The target was a polyketide cyclase/dehydrase/lipid transport protein from Intrasporangiaceae: MARIQRIVTTDADPRRVHEYLADFTNATEWDHGTVSCELVSGDGGPGSVYRNTSEFGGREVEVMYTVQDVTYPKVELIGRNGKTSLHDRIRIDEHGEGSSVTYDAELTSSGLLRLAAPVMGLLFKRLADKTEQTLAQALGRL

The starting design was a 78-residue minibinder: DEFFLLLVELAADSPDLVDLIEAVIEFADDGNADNAKKLLKALEDALEELGNDDDAKAEAKAVRKFKKRIKSYFAENQ

The site on the target had two parts: a largely hydrophobic helical stretch from Leu112 to Lys130, and a surface of strands and loops bearing Ser54, Phe56, Val61 and Thr84. The binder's first helix touched both, while its second and fourth helices lay mainly against the helical stretch. All structures and binding effects described here were predicted by computation, and none was measured.

The first candidate changed binder Phe66 to Tyr and ranked far lower than the start. From helix 4, the phenylalanine had rested on target Leu115, Ala116 and Val119; with tyrosine, no reliable binding pose emerged. The added hydroxyl was probably costly to bury among these nonpolar side chains.

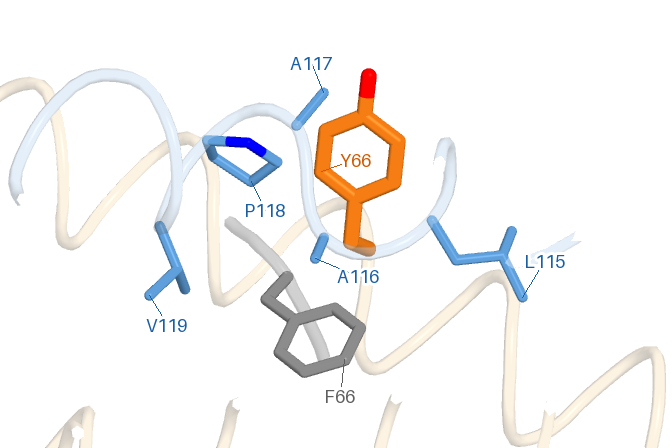
Binder Phe66 to Tyr, with the old side chain in gray, the new one in orange, and target residues Leu115 through Val119 in blue. Only one of the repeated predictions is pictured each time, with dashes for its possible hydrogen bonds; the text follows the consensus of the predictions, so the two can differ.

Mutating Ile25 to Met in binder helix 2 was expected to hurt. Ile25 had no consistent contact with the target, yet the candidate could not be placed with confidence. The contacts did not explain this result.

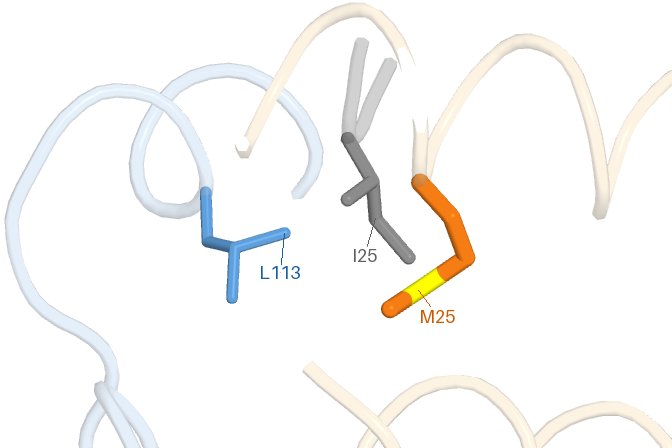
Binder Ile25 to Met, shown with target Leu113.

Leu6 to Met, in binder helix 1, came out behind in the prediction. Leucine had lain against target Ser54, Phe56 and Val61 on the strands, whereas methionine met Phe124 and Leu127 in the helical stretch. Binder Phe27 also gained contact with target Leu115. The flexible, unbranched side chain may have held the strand surface less well.

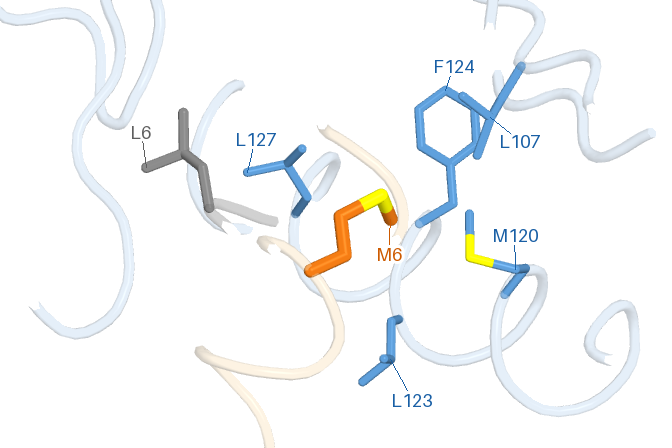
Binder Leu6 to Met near target Phe124 and Leu127, with the old binder laid onto the new pose.

At the same position, Leu6 to Tyr had a strongly negative predicted effect. No dependable pose replaced leucine's packing on the strands, suggesting that this version of the binder could not readily accommodate the larger ring.

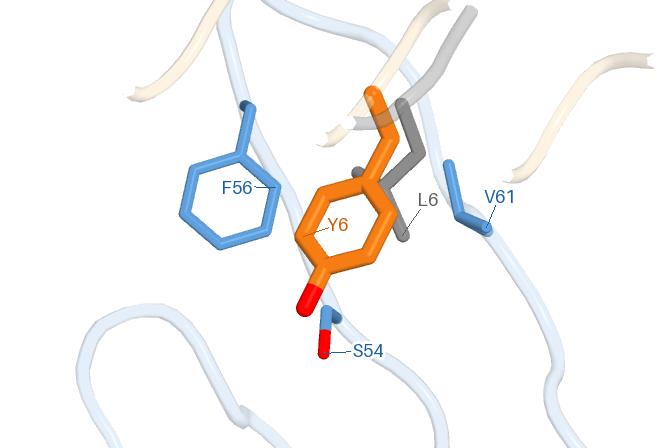
Binder Leu6 to Tyr beside target Ser54, Phe56 and Val61.

Binder Phe66 to Gln was predicted to be very harmful. It put a polar amide where a ring had covered target Leu115, Ala116 and Val119, and the binding mode became uncertain. Like tyrosine at this position, it pointed to a patch that tolerated polar groups poorly.

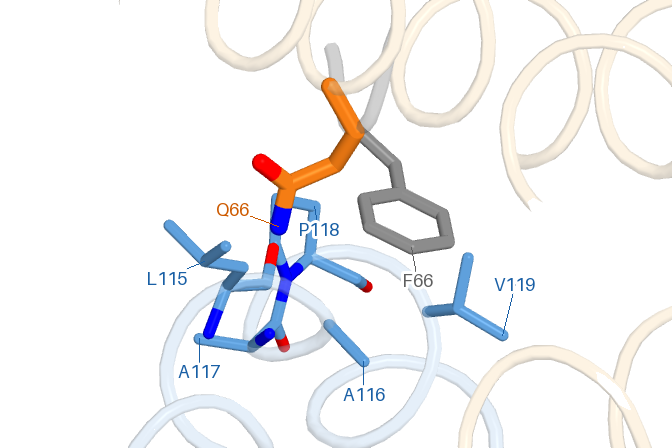
Binder Phe66 to Gln, laid onto the earlier pose beside target Leu115 through Val119.

The next candidate combined binder Phe4 to Tyr, Leu6 to Glu and Ala58 to Val, and it ranked far lower. Phe4 had contacted target Leu113, Ala116 and Met120, Leu6 had covered the strands, and Ala58 had grazed target Leu122 and Arg126. Added polarity at hydrophobic contacts might explain why no clear pose remained, but no single mutation could be blamed.

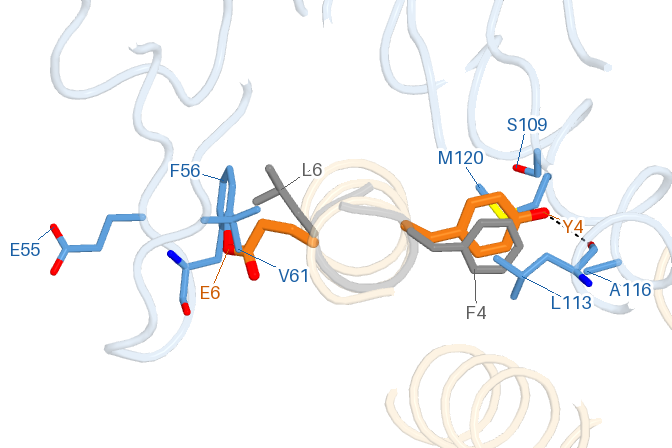
Binder Phe4 to Tyr and Leu6 to Glu, with target Phe56, Val61, Leu113 and Met120.

Ala58 to Tyr, alone in binder helix 4, came out far behind. Alanine had only brushed target Leu122 and Arg126, and tyrosine left the complex without a trustworthy arrangement. There was probably too little room for a ring, since a light contact need not mean an empty pocket.

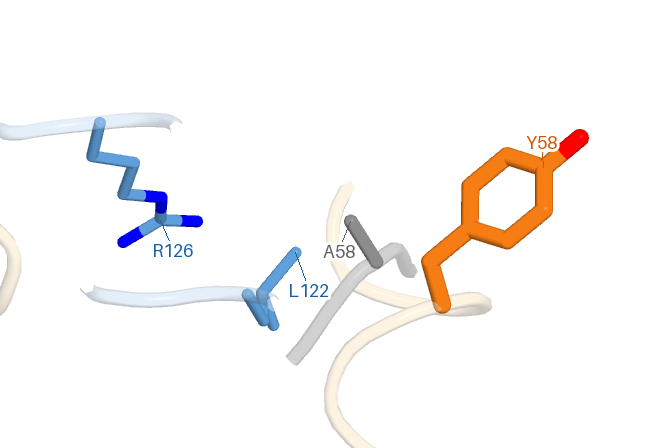
Binder Ala58 to Tyr next to target Leu122 and Arg126.

Together, binder Phe3 to Met, Glu59 to Ser and Ala62 to Lys were expected to hurt badly. Phe3 had nestled among target residues including Val63, Thr84 and Leu86, Glu59 had formed a salt bridge with target Arg126, and Ala62 had sat against target Pro118, Val119 and Leu122. The candidate had no convincing pose. The lost ring, the lost charge pair or the bulky new charge could each have been responsible.

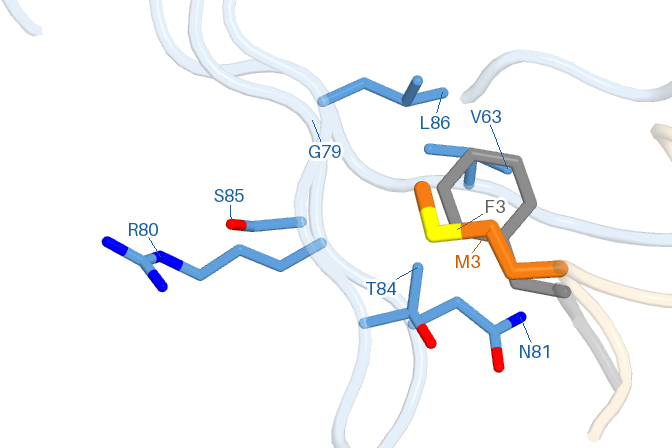
Binder Phe3 to Met among target Val63, Asn81, Thr84 and Leu86.

Val24 to Phe, in binder helix 2, came out far ahead in the prediction. Valine had scarcely reached target Leu113 and Ala116, whereas phenylalanine packed against both and against Leu115. The ring apparently filled unused hydrophobic space, outweighing the packing lost by binder Phe27 on target Leu112 and by binder Ala28 on target Leu113. This candidate replaced the start as the best design so far.

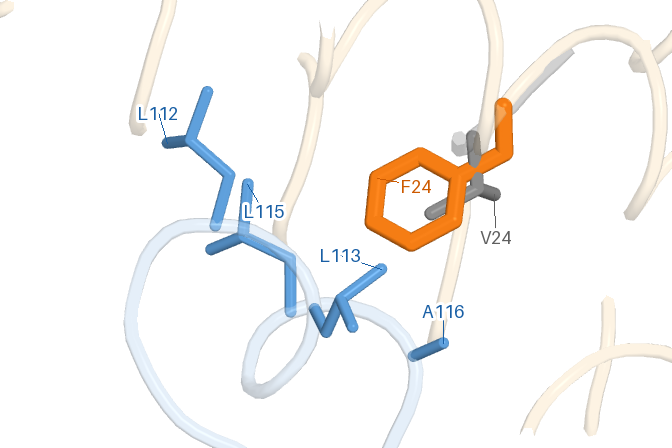
Binder Val24 to Phe beside target Leu112, Leu113, Leu115 and Ala116.

On that background, binder Phe4 to Val, Leu10 to Phe and Ile70 to Phe ranked far lower. Phe4 and Ile70 had both touched the target's helical stretch, while Leu10 had met target His32, Gly33 and Leu127 and made a backbone hydrogen bond with Lys130. All the replacements were hydrophobic, so the failure to find a reliable pose suggested a problem of shape, though its source was not isolated.

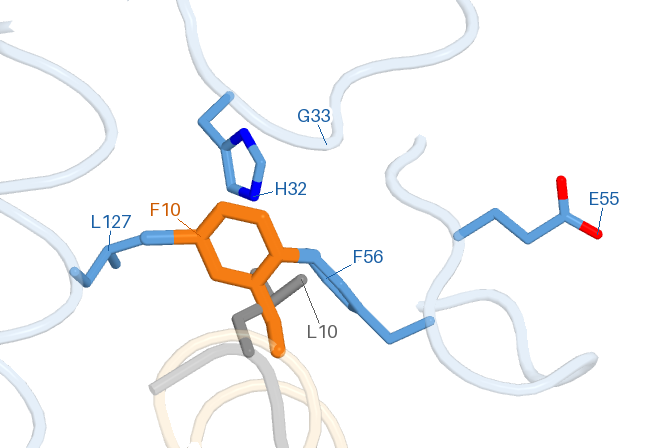
Binder Leu10 to Phe near target His32, Gly33, Phe56 and Leu127.

For Phe27 to Glu in binder helix 2, the predicted effect was strongly negative. The ring had only skimmed target Leu112, but glutamate left the binder's placement in doubt. So light a contact hardly explained the loss, although a charge may have been unwelcome near leucine.

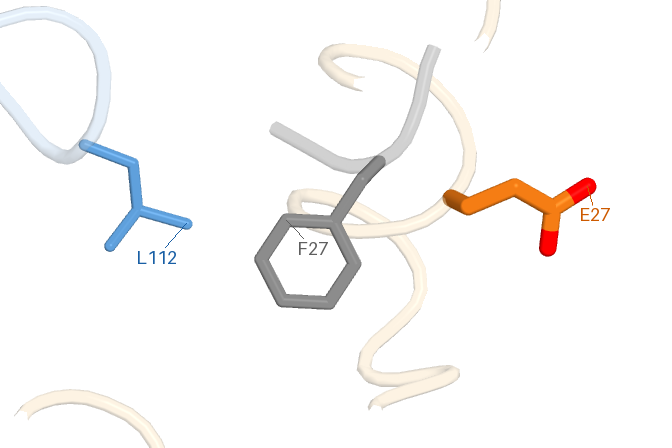
Binder Phe27 to Glu, laid onto the earlier pose beside target Leu112.

Asp13 to Gln, in the loop after binder helix 1, was predicted to be very harmful. Aspartate had lain just within reach of target Arg126, and glutamine made no lasting contact. A lost attraction between opposite charges was plausible, but the contacts did not account for the size of the effect.

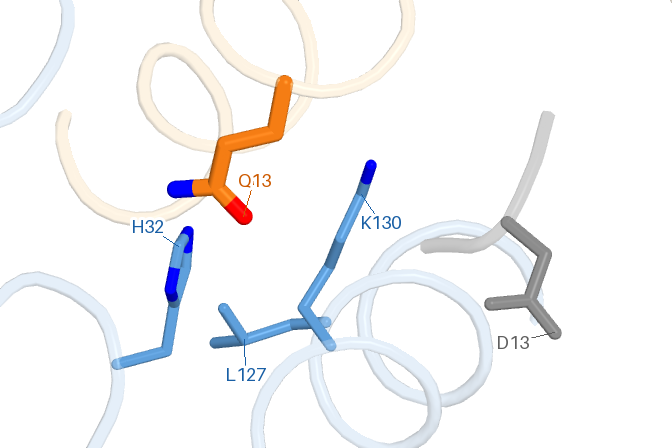
Binder Asp13 to Gln with target His32, Leu127 and Lys130, the old binder laid onto the new pose.

Binder Leu6 to Tyr was tried again, now alongside Phe24, and it ranked higher. Tyrosine kept leucine's contacts with target Ser54, Phe56 and Val61 and added Glu55. The broader coverage seemed to offset the loss of binder Glu2 packing on target Val61, binder Glu9 packing on target Phe56, and the Leu10 hydrogen bond. Because the same mutation had ranked far lower with Val24, its value depended on the background; perhaps Phe24 anchored the binder well enough for helix 1 to adjust. Tyr6 was carried forward.

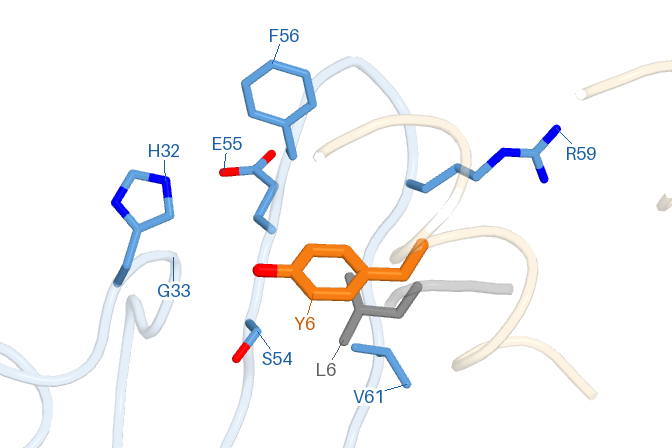
Binder Leu6 to Tyr with target Ser54, Glu55, Phe56 and Val61.

Changing binder Phe4 to Gln was expected to hurt. The ring had pressed against target Ala116, Val119 and Met120, whereas glutamine found no stable partner. The pose shifted, and binder Asp1 lost a hydrogen bond to target Thr84. Hydrophobic packing at position 4 probably helped keep helix 1 in place.

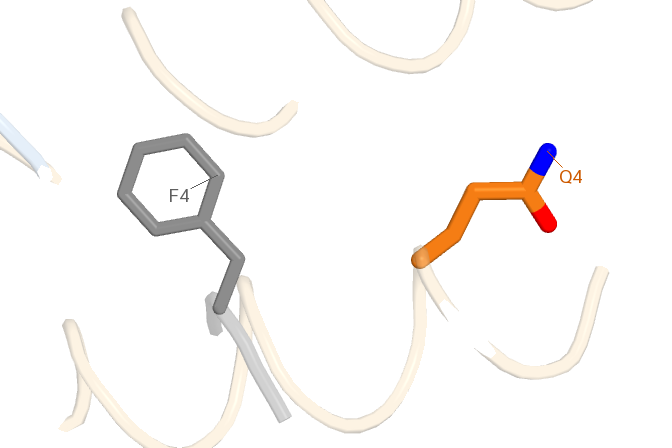
Binder Phe4 to Gln, with the old binder laid onto the new pose and no target residue close enough to draw.

A candidate carrying binder Glu9 to His, Ala11 to Phe and Phe27 to Trp came out ahead. His9 exchanged a salt bridge with target Arg59 for packing on Phe56. Where Ala11 had touched target Leu123, Phe11 lay against Arg126, Leu127 and Lys130, with a backbone hydrogen bond to Arg126. Trp27 turned a glancing contact into packing on target Leu112 and Leu115, and binder Asp13 gained a salt bridge with target Arg126. The added aromatic surface probably helped, although the credit could not be divided. All three mutations entered the best design so far.

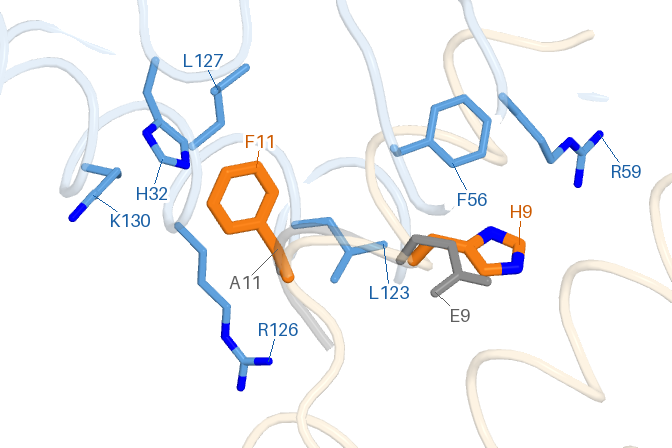
Binder Ala11 to Phe and Glu9 to His, with target Phe56, Arg59, Arg126, Leu127 and Lys130.

Lys65 to Ala, in binder helix 4, was predicted to be harmless but brought no clear gain, and it was not kept. Alanine still touched target Pro118, suggesting that this contact needed neither the length nor the charge of lysine.

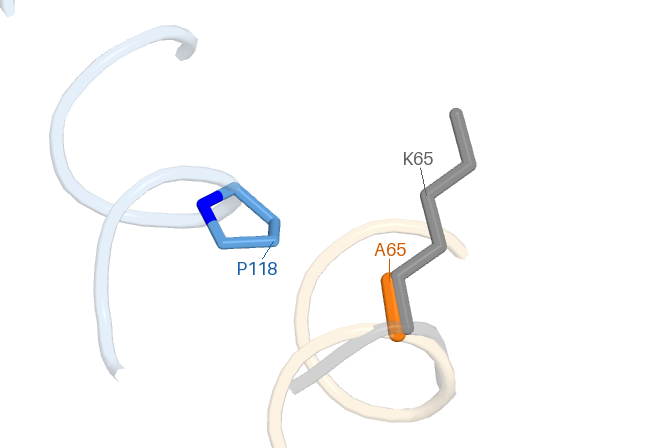
Binder Lys65 to Ala beside target Pro118.

With binder Leu7 changed to Pro, the design ranked far lower. Leucine had rested on target Leu123 and Leu127, while proline held no steady contact. The binder moved, and its Asp1 lost hydrogen bonds to target Lys83 and Thr84. Proline lacks a backbone amide hydrogen, so it probably distorted helix 1 as well as removing packing.

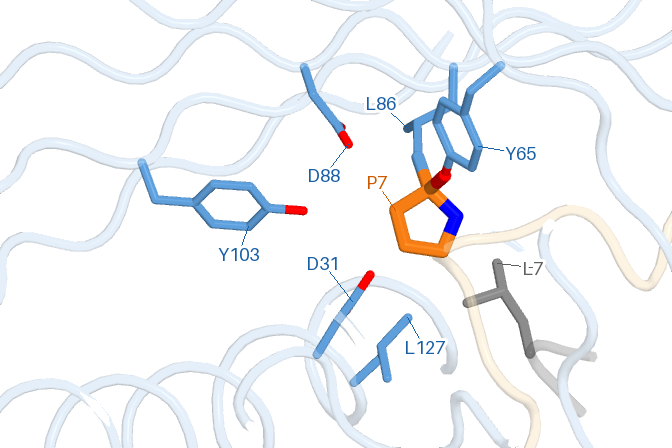
Binder Leu7 to Pro with target Leu86, Tyr103 and Leu127, the old binder laid onto the new pose.

Asp1 to Glu, at the binder's amino terminus, had a roughly neutral predicted effect and was not retained. Aspartate's hydrogen bonds to target Lys83 and Thr84 gave way to packing on Lys83, while contact with Leu113 remained. Those bonds therefore appeared replaceable.

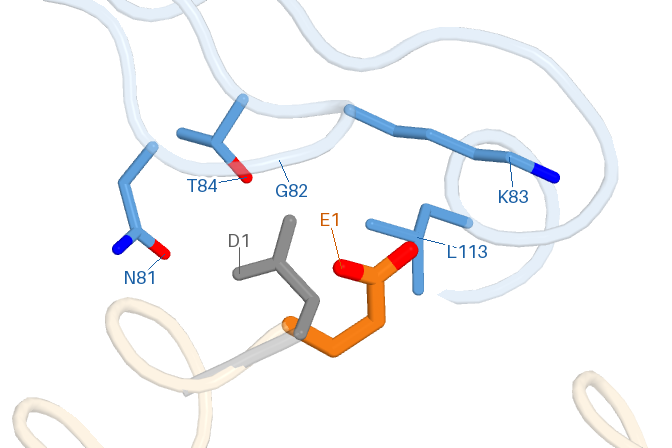
Binder Asp1 to Glu near target Lys83, Thr84 and Leu113.

Binder Phe66 to Met came out about level with the best design so far, which stayed unchanged. Methionine kept the contacts with target Ala116 and Val119 but not Leu115. Set beside tyrosine and glutamine, which were tested on the starting background, it suggested that nonpolar character mattered more here than a ring.

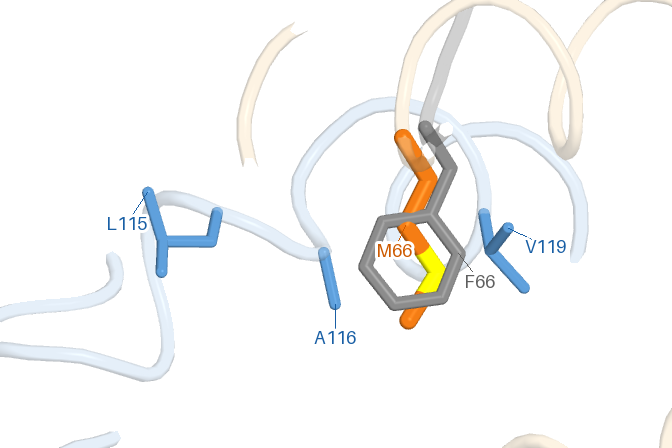
Binder Phe66 to Met beside target Leu115, Ala116 and Val119.

The best design overall carried Leu6 to Tyr, Glu9 to His, Ala11 to Phe, Val24 to Phe and Phe27 to Trp. It ranked far higher than the start and had a confidently predicted interface. Its sequence was: DEFFLYLVHLFADSPDLVDLIEAFIEWADDGNADNAKKLLKALEDALEELGNDDDAKAEAKAVRKFKKRIKSYFAENQ

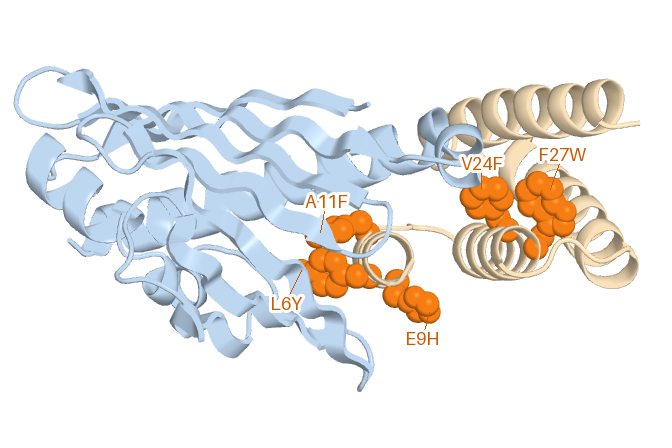
The final complex, with the target in pale blue, the binder in pale orange and the side chains that differ from the start as orange spheres.

The predictions favored broad hydrophobic coverage of the target's helical stretch. The clearest gain came from binder Phe24 against target Leu113, Leu115 and Ala116, with sizeable nonpolar side chains also preferred at binder positions 4, 7 and 66. On the target's strands, binder Phe3 supplied packing, and Tyr6 was favored only once Phe24 was present. Binder His9, Phe11 and Trp27 were favored as a group, while the acidic Asp13 and Glu59 paired with target Arg126. Binder positions 1 and 65 tolerated the changes tried. The predictions disfavored polar or charged replacements at binder positions 4, 27 and 66, methionine at 6 or 25, a bulky ring at 58, loss of the charge at 13, and proline within helix 1.